# Designing an antibody Fv against a bacterial nucleotidyltransferase domain

The starting design is an antibody Fv modeled against a bacterial polymerase beta nucleotidyltransferase domain-containing protein.

Target: MISDTEREAIIQCARKFGASRVYLFGSCTQKERGYHDIDIAVEGIPPHRFFKFYAEVMRQLNQPVDVIDLSEQNPLAQLVKERGIVIYG

Starting design: VH: EVQLVESGGGLVRPGRSLRLSCTVSGFTFSLYRMSWVRQAPGKGLEWISFIRPTALGGTKEYAASVKGRFTISRDDSKNIAYLQMNSLKTEDTAVYYCTRLNTSSGSPDSLALMAVWGQGTTVTVSS VL: DIQMTQSPSSLSASVGDRVTITCRTSQDTDYLTAWYQQKPGKAPKLLIFDDEYLMTGVPSRFSGSGSGTVFTLTISSLQPEDFAAYYCQQSNGYQFTFGQGTRLEIK

Modelled complex:
């Protein structure tokens, strides 16, 4: 599970960029040791701003981070919503 | 950790075929667009092809230099992307890199970024 | 199709120098731009994306900027590990175009 500091940094980035929802998914949602990547999915950010959001999250976090854009009726959203944790929105 | 490992390179005569594999680990392969980029000896980087996630239709794009001869594909159950190279020419001699793309949306014309690269596999096409 | 012309093709410099590499595109578009570093025998490494944003772990001496048809990569104070090839790249979501590359060598 990510730290409270990491969670707050992600939430602040989400607010700054006007995201409607942010999910945490993958191994970082588990309490077990063995994750090194933070997997995030985001809704509500316009496509031309997505990489700016990604850059800001990378700047704020000390762990490798991966960000998936779920905007625009992305069919991948169902899997993320079923298996992820909402941390914003 | 995220890893992309290319294999299947080698020496082959012109006119023949070769299939490259990119085996991935450390991420959910089915969520990502995958691409191939090559680099001829002493030359720069040349994008060749990409394939979108199967859930997004699995659509493919090719550079003009390889269109009609190369086919990109993926097997999500095995975490492997492939490049089938037919009718090989001497100018296809290069190191072939597999890349994972991050995209700004799920649409076909979304912006994409080559954030993760494999180590490459060498293909030599000569008589 | 977009054409990218990268200059200079090679550059000799000393440790501590400030260098600038320029990439020009044939069209003014809102496409994504990126810069890559490649050391001999190694895969390219993404340094900068969307003109200006550094990847995690890239030193702050690297910076990017650009607008319209002109994009630059600047290294403010060269270090020994910075001597490498550099490539710009642009994409429109359907195809990707790389610049021809710049070889940065020790003077």
């Amino acid at each position: 599970m990510i730290s409270d500091t990491e969670r707050e940094a992600i939430i602040q980035c989400a607010r700054k960029f006007g995201a409607s929802r942010v999910y945490l998914f993958g191994s970082c949602t588990q309490k077990e040791r063995g994750y090194h990547d933070i997997d995030i999915a985001v809704e509500g950010i316009p496509p031309h701003r997505f990489f700016k959001f990604y850059a800001e999250v990378m700047r704020q976090l000390n762990q490798p981070v991966d960000v998936i854009d779920l905007s625009e009726q992305n069919p991948l959203a169902q899997l993320v919503k079923e298996r992820g944790i909402v941390i914003y929105g | 950790e995220v890893q992309l490992v290319e294999s299947g390179g080698g020496l082959v005569r012109p006119g023949r075929s070769l299939r490259l594999s990119c085996t991935v680990s450390g991420f959910t392969f089915s969520l990502y667009r995958m691409s191939w980029v090559r680099q001829a000896p002493g030359k720069g980087l040349e994008w060749i092809s990409f394939i979108r996630p199967t859930a997004l239709g699995g659509t493919k794009e090719y550079a003009a230099s390889v269109k009609g001869r190369f086919t990109i594909s993926r097997d999500d159950s095995k975490n492997i992307a492939y490049l089938q190279m037919n009718s090989l020419k001497t100018e296809d001699t290069a190191v072939y890199y597999c890349t994972r793309l991050n995209t700004s949306s799920g649409s076909p014309d979304s912006l994409a970024l080559m954030a993760v690269w494999g180590q490459g596999t060498t293909v030599t096409v000569s008589s | 199709d977009i054409q990218m012309t990268q200059s200079p093709s090679s550059l000799s410099a000393s440790v501590g120098d400030r260098v600038t590499i320029t990439c020009r595109t044939s069209q003014d578009t809102d496409y994504l731009t990126a810069w890559y570093q490649q050391k001999p025998g190694k895969a390219p490494k993404l340094l900068i994306f969307d003109d200006e944003y550094l990847m995690t772990g890239v030193p702050s001496r690297f910076s990017g900027s650009g607008s319209g048809t002109v994009f630059t990569l600047t290294i403010s104070s060269l270090q020994p590990e910075d001597f490498a090839a550099y490539y710009c790249q642009q994409s429109n979501g359907y195809q990707f175009t790389f610049g021809q590359g710049t070889r940065l060598e020790i003077k």

Numbering is sequential along each chain. Binder residues are marked VH or VL, and unmarked residues are the target's.

VH Leu31 sits among hydrophobic Phe25, Ile68, Leu76 and Leu79. On a target strand, Asp66 forms a salt bridge with VH Arg100 and hydrogen bonds with VH Tyr32 and VH Asn102. VL covers the helical face bearing Phe51, Lys52, Ala55 and Met58.

All structures and effects on binding are computed estimates, untested by experiment.

## Step 1

With VH glycine 106 to proline, VL leucine 32 to glycine and VL tyrosine 53 to tryptophan, predicted binding strength shrinks sharply. Beforehand, VH Gly106 grazes Ser71 and Asn74, VL Leu32 rests on Phe51, and VL Tyr53 covers Lys52 and Ala55. The variant cannot be placed reliably, so the cause is unclear.

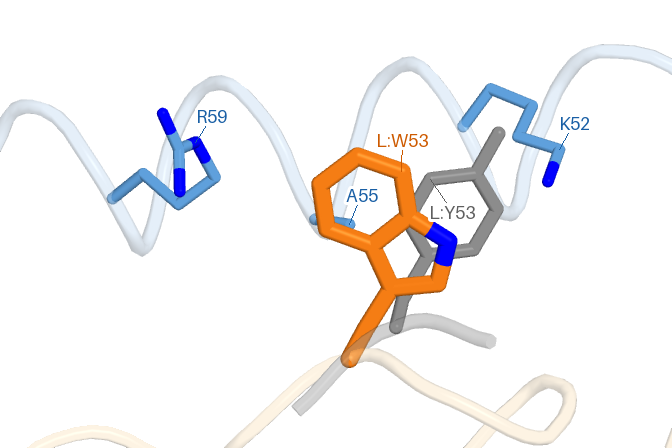
VL tyrosine 53 to tryptophan near Lys52, Ala55 and Arg59, with the old side chain gray, the new one orange and target residues blue. Dashes in these pictures mark polar contacts in a single prediction; the text counts only contacts that most of the models share.

## Step 2

Mutating VH leucine 56 to tyrosine, VH serine 104 to aspartate and VL phenylalanine 49 to tryptophan greatly weakens predicted binding. The original residues meet Pro75, Phe50 and the Phe51 helix face, respectively. Each replacement is larger and might crowd the interface, but there is no dependable complex to confirm this.

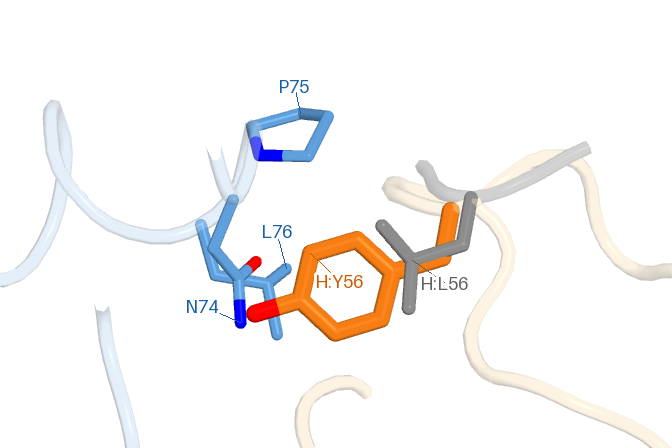
VH leucine 56 to tyrosine, overlaid on the earlier pose near Asn74, Pro75 and Leu76.

## Step 3

Where VH asparagine 102 to glutamine, VL tyrosine 53 to methionine and VL threonine 56 to phenylalanine are made, predicted affinity climbs. In CDR-H3, the longer VH Gln102 trades hydrogen bonds to Tyr54 and Asp66 for packing against Tyr54 and a hydrogen bond to the Val67 backbone.

In CDR-L2, VL Met53 keeps the contacts with Lys52 and Ala55. VL Phe56 spreads over Met58, Asn62, Gln63 and Pro64, where threonine only brushed Met58. Burying more surface plausibly helps, though no mutation is isolated. This becomes the running best.

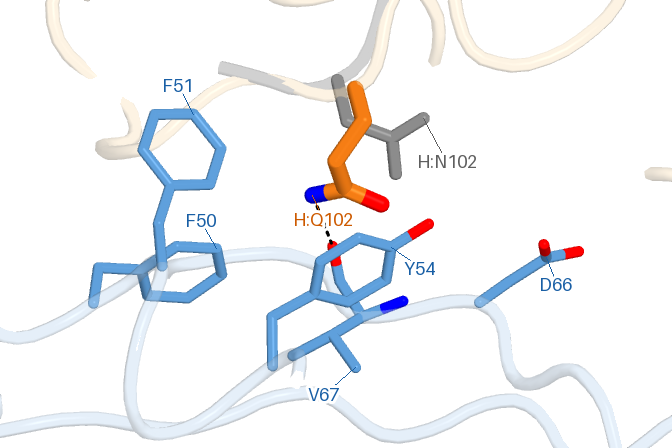
VH asparagine 102 to glutamine near Tyr54, Asp66 and Val67.

## Step 4

With VH leucine 56 to glycine, VL phenylalanine 49 to valine and VL phenylalanine 56 to serine, modeled binding trails the running best by far. VH Gly56 gives up packing against Asn74 and Leu76, VL Val49 hardly reaches the helix, and VL Ser56 retains only Met58. Lost nonpolar coverage is the likely cost.

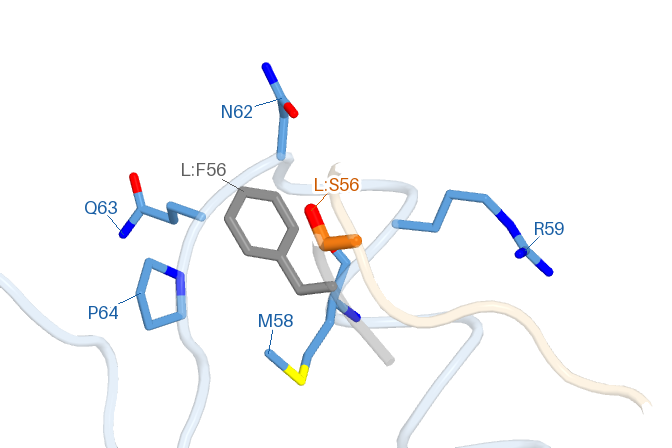
VL phenylalanine 56 to serine near Met58, Asn62, Gln63 and Pro64.

## Step 5

VH serine 107 to glycine, VH leucine 111 to isoleucine and VL phenylalanine 49 to histidine are predicted to render the binder far less potent. Both VH sites had only marginal contacts, whereas the framework residue VL Phe49 covered Phe51, Tyr54, Ala55 and Met58. Polar histidine may suit that greasy patch poorly, though the variant's placement is uncertain.

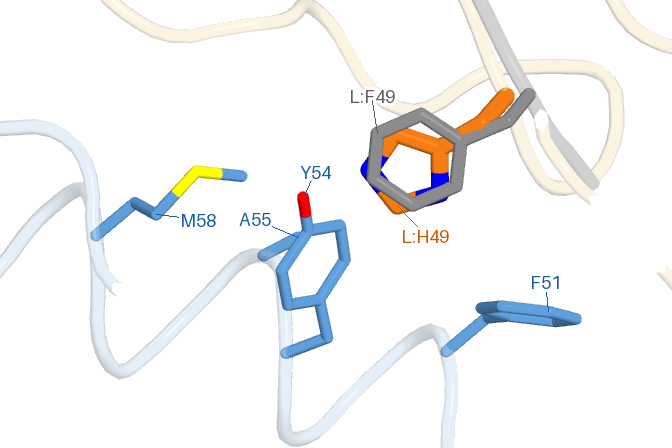
VL phenylalanine 49 to histidine, overlaid on the earlier pose near Phe51, Tyr54, Ala55 and Met58.

## Step 6

This step evaluates VH leucine 56 to serine, VH threonine 103 to arginine and VH glycine 106 to lysine, and predicts a much looser binder. VH Thr103 lay beside Phe50 and Phe51, and the VH Gly106 backbone hydrogen-bonded to Asp69 and Asn74. Long, charged side chains may not fit here, but no trustworthy pose emerges.

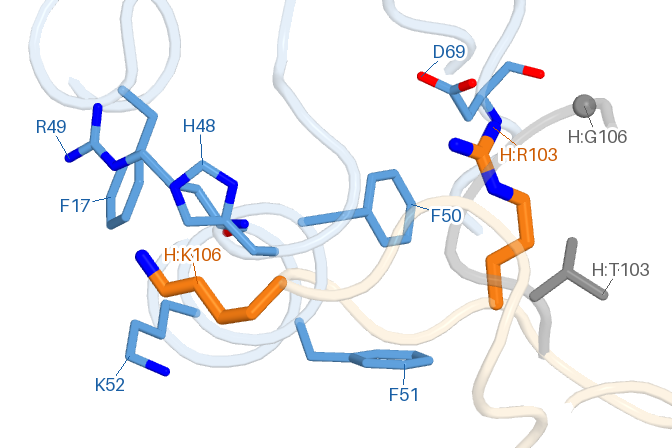
VH glycine 106 to lysine and VH threonine 103 to arginine, overlaid on the earlier pose near Phe50, Phe51 and Asp69.

## Step 7

For VH serine 105 to glycine, VH leucine 111 to arginine and VH leucine 113 to isoleucine, computed binding strength grows. VH Gly105 exchanges serine's contact with Pro47 for a backbone hydrogen bond to Asp69, which VH Gly106 loses. VH Arg111 stays peripheral, VH Ile113 still meets Phe51, and VH Gln102 gains Phe50 and Phe51. CDR-H3 may simply settle better. All three mutations are carried forward.

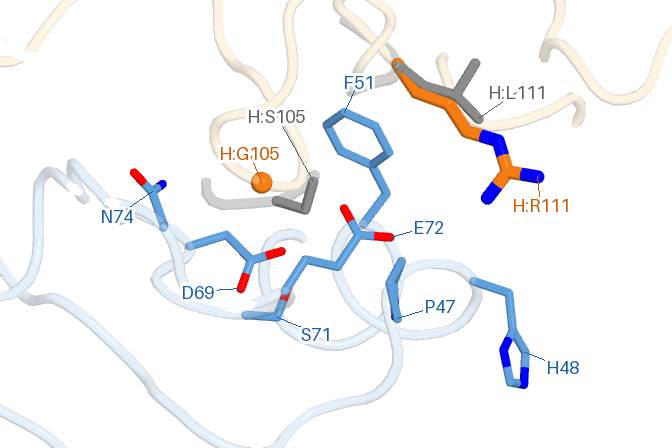
VH serine 105 to glycine and VH leucine 111 to arginine near Pro47, His48, Phe51 and Asp69.

## Step 8

VH glycine 26 to isoleucine has essentially no effect on predicted binding. This CDR-H1 position skims Asp37 and Asp66 before, and only Asp37 after, so the added bulk apparently finds little to hold. The running best stands.

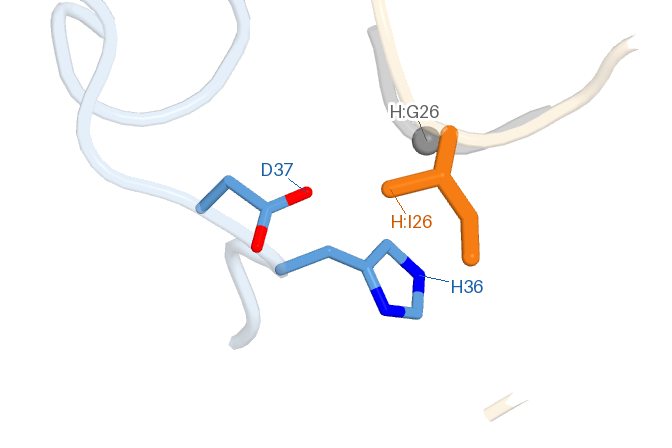
VH glycine 26 to isoleucine near His36 and Asp37.

## Step 9

With VH leucine 56 to phenylalanine, VH glycine 105 to glutamine and VL phenylalanine 49 to tyrosine, expected affinity drops steeply. VH Phe56 keeps Pro75 and Leu76, while VH Gln105 keeps the Asp69 bond and adds Pro47. VL Tyr49 hydrogen-bonds to the Ala55 backbone but loses Met58. These modest shifts do not explain so large a loss.

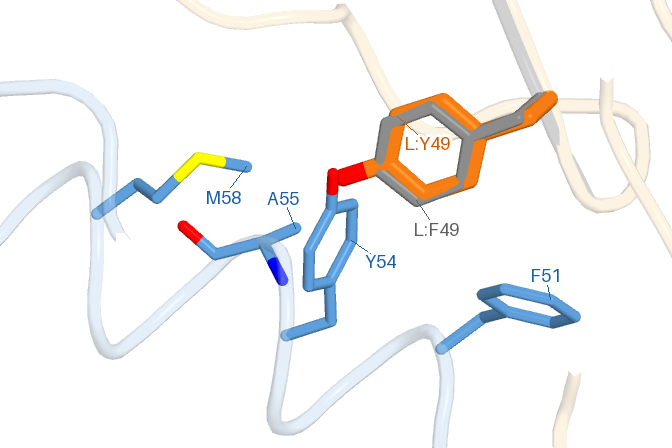
VL phenylalanine 49 to tyrosine near Phe51, Tyr54, Ala55 and Met58.

## Step 10

After VH leucine 31 to glutamine, VH glycine 106 to serine and VL methionine 55 to tyrosine, predicted binding trails that of the running best. VH Ser106 meets Asn74 and VL Tyr55 adds Tyr54, but VH Gln102 loses Phe50 and Phe51. VH Gln31 puts a polar amide among Phe25, Ile68 and Leu76, where shedding water may be costly.

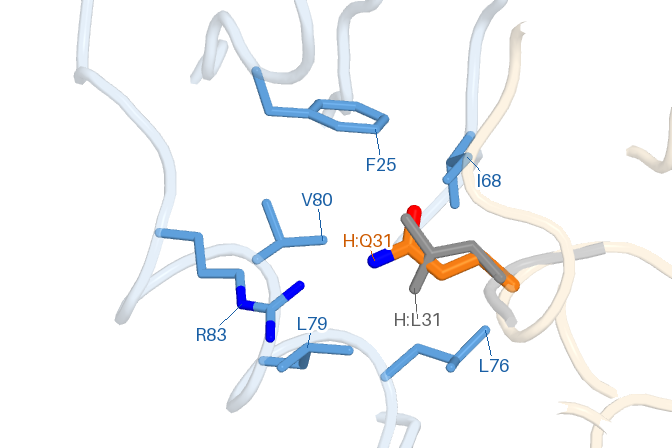
VH leucine 31 to glutamine near Phe25, Ile68, Leu76 and Leu79.

## Step 11

VH glycine 26 to proline, VH glycine 105 to tyrosine and VL methionine 55 to aspartate are expected to leave the binder about equally potent. VH Pro26 makes no lasting contact, and VL Asp55 largely releases Met58. VH Tyr105 reaches Leu76 and keeps the backbone bond to Asp69, which evidently does not require glycine. None is retained.

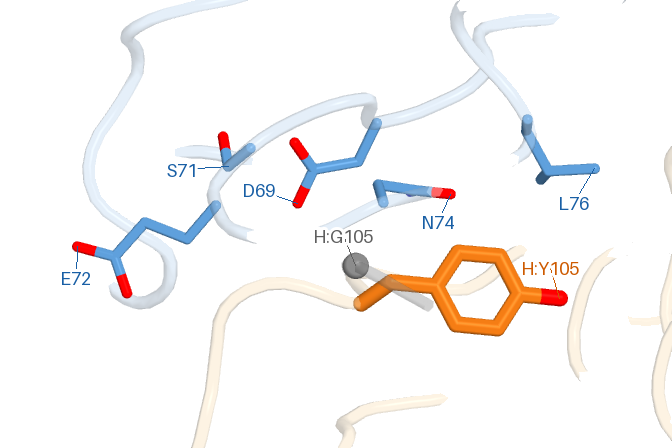
VH glycine 105 to tyrosine near Asp69, Asn74 and Leu76.

## Step 12

The mutation evaluated is VL serine 91 to aspartate, and the result is a tighter predicted binder than the running best. Neither residue at this CDR-L3 site steadily touches the target, so the effect appears indirect, perhaps through repositioning CDR-H3.

VH Gly106 gains backbone hydrogen bonds to Ser71 and Glu72, and VH Ser107 also bonds to Glu72. Meanwhile VH Gln102 and VL Leu32 lose Phe51, and VL Phe49 loses Met58. The mutation is kept.

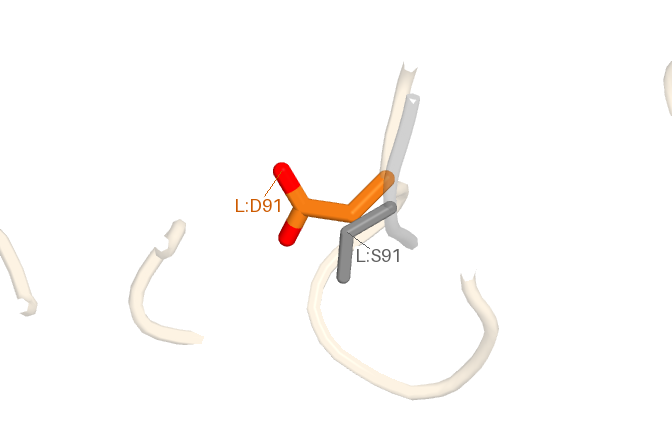
VL serine 91 to aspartate, with no target residue close enough to draw.

## Step 13

For VH serine 30 to arginine, VH serine 107 to phenylalanine and VL leucine 54 to methionine, computed binding strength shrinks. VH Arg30 leans more fully on Leu79, and VL Met54 remains marginal. VH Phe107 disengages, and the loop's hydrogen bonds to Ser71 and Glu72 vanish, a plausible source of the decline.

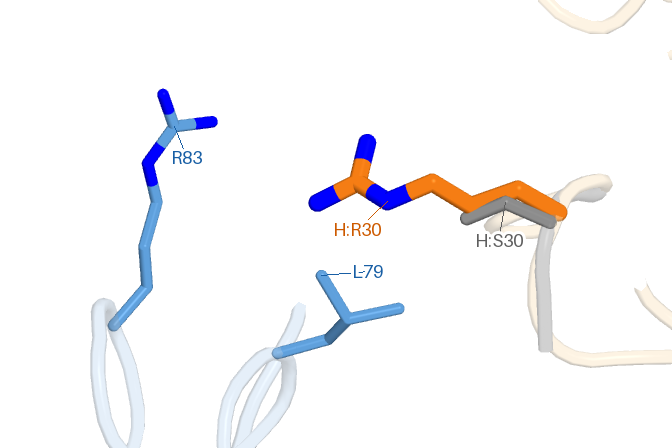
VH serine 30 to arginine near Leu79 and Arg83.

## Step 14

Mutating VH glycine 105 to proline, VH glycine 106 to alanine and VL phenylalanine 56 to tyrosine severely weakens modeled binding. VL Tyr56 keeps its patch and adds a hydrogen bond to the Asn62 backbone. VH Pro105, lacking a backbone NH, touches Pro47, Phe50 and Asp69 without the former hydrogen bond. VH Ala106 disengages, and the bonds to Ser71 and Glu72 are lost. A stiffer loop may be responsible.

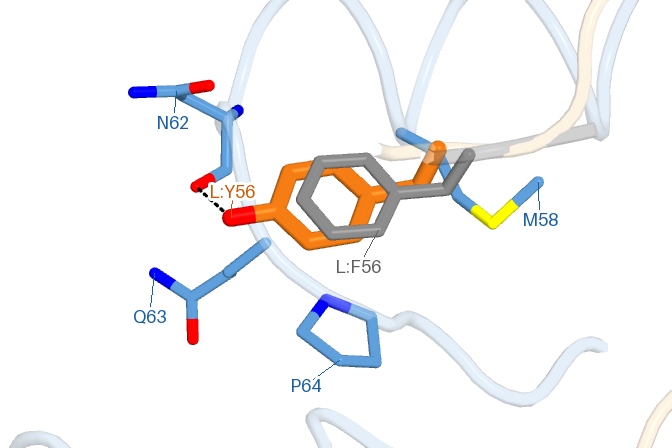
VL phenylalanine 56 to tyrosine near Met58, Asn62, Gln63 and Pro64.

## Step 15

Where VH phenylalanine 27 to isoleucine, VH glycine 106 to phenylalanine and VL methionine 53 to leucine are made, predicted affinity slips. VH Ile27 meets target Gly26, and VL Leu53 adds Phe51. VH Phe106 rests on Asn74 instead of bonding to Ser71 and Glu72, while VH Leu56 leaves Pro75 and Leu76. These losses seem to outweigh the new packing.

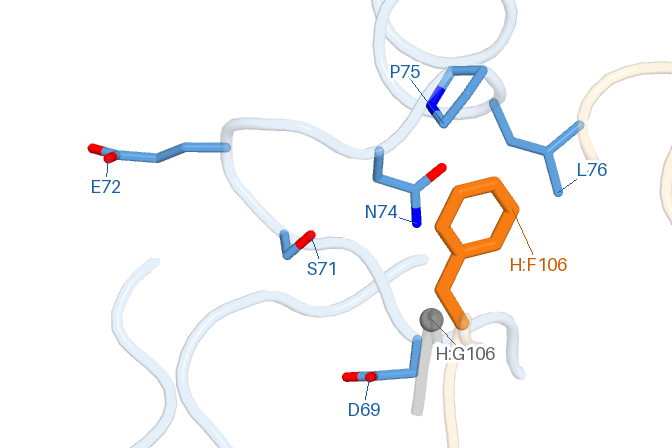
VH glycine 106 to phenylalanine near Ser71, Glu72 and Asn74.

## Step 16

With VH glutamine 102 to methionine, VH threonine 103 to isoleucine and VL methionine 55 to aspartate, modeled binding resembles that of the running best. VH Met102 loses the Val67 hydrogen bond but nestles among Phe50, Phe51 and Tyr54, possibly an even trade. VH Ile103 and VL Asp55 only graze the target. None is carried forward.

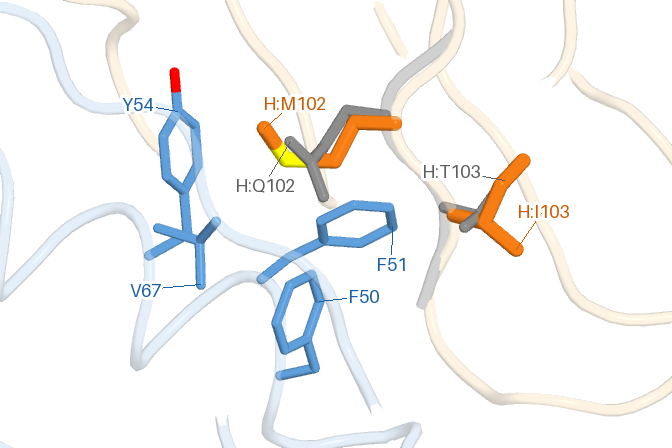
VH glutamine 102 to methionine and VH threonine 103 to isoleucine near Phe50, Phe51, Tyr54 and Val67.

## Step 17

VL phenylalanine 56 to tryptophan is predicted to leave the binder about as potent as the running best. The larger ring covers the same residues and hydrogen-bonds to Asn62, a bond that may merely replace one to water. Phenylalanine stays.

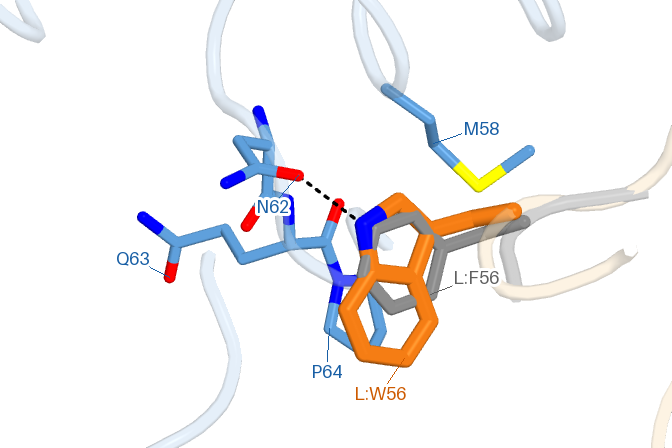
VL phenylalanine 56 to tryptophan near Met58, Asn62, Gln63 and Pro64.

## Step 18

Here VH leucine 31 to tyrosine is evaluated, and the binder is computed to be about as tight as the running best. The ring keeps leucine's hydrophobic partners and adds Val80, suggesting that the patch tolerates extra bulk without rewarding it. Leucine stays.

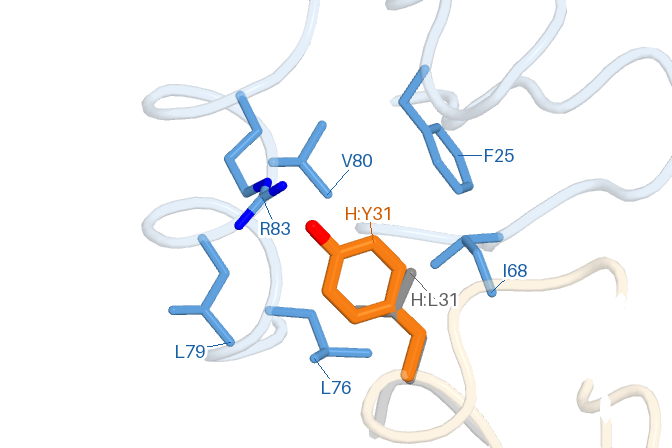
VH leucine 31 to tyrosine near Phe25, Ile68, Leu76, Leu79 and Val80.

## The final design

The overall best comes from step 12 and is predicted to bind far better than the start. It carries VH Gln102, VH Gly105, VH Arg111, VH Ile113, VL Met53, VL Phe56 and VL Asp91.

Final design: VH: EVQLVESGGGLVRPGRSLRLSCTVSGFTFSLYRMSWVRQAPGKGLEWISFIRPTALGGTKEYAASVKGRFTISRDDSKNIAYLQMNSLKTEDTAVYYCTRLQTSGGSPDSRAIMAVWGQGTTVTVSS VL: DIQMTQSPSSLSASVGDRVTITCRTSQDTDYLTAWYQQKPGKAPKLLIFDDEMLMFGVPSRFSGSGSGTVFTLTISSLQPEDFAAYYCQQDNGYQFTFGQGTRLEIK

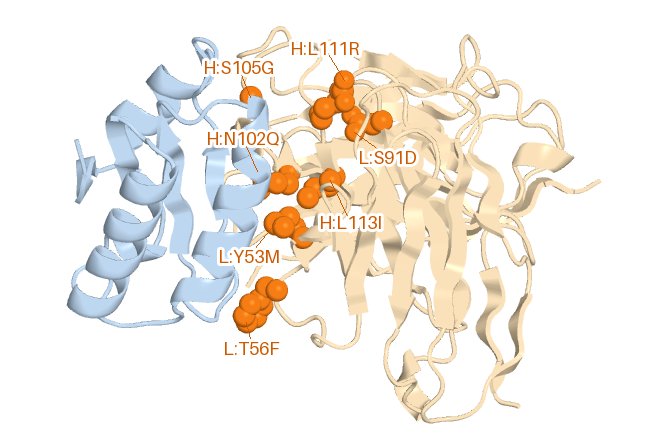
The final complex, with the target pale blue, the binder pale orange and side chains that differ from the start as orange spheres.

## What this target wants

The predictions favor nonpolar cover on two surfaces. Around Leu76, that means leucine or tyrosine at VH 31 and leucine at VH 56. Along the Phe51 helix and the following loop, it means phenylalanine at VL 49 and phenylalanine or tryptophan at VL 56, supported by VL Met53 and VH Ile113.

They also favor a CDR-H3 that makes polar contacts. VH Arg100 pairs with Asp66, and VH Gly105, VH Gly106 and VH Ser107 hydrogen-bond along Asp69, Ser71 and Glu72, apparently helped indirectly by VL Asp91. Beside Tyr54, VH 102 accepts glutamine or methionine, while VH 26 and VL 55 tolerate some variation.

The predictions argue against replacing VH Gly106, VH Leu56 or VL Phe49. Every variant that does so fares worse, although each also carries other mutations. With the same caveat, they disfavor glutamine at VH 31, proline at VH 105 and phenylalanine at VH 107.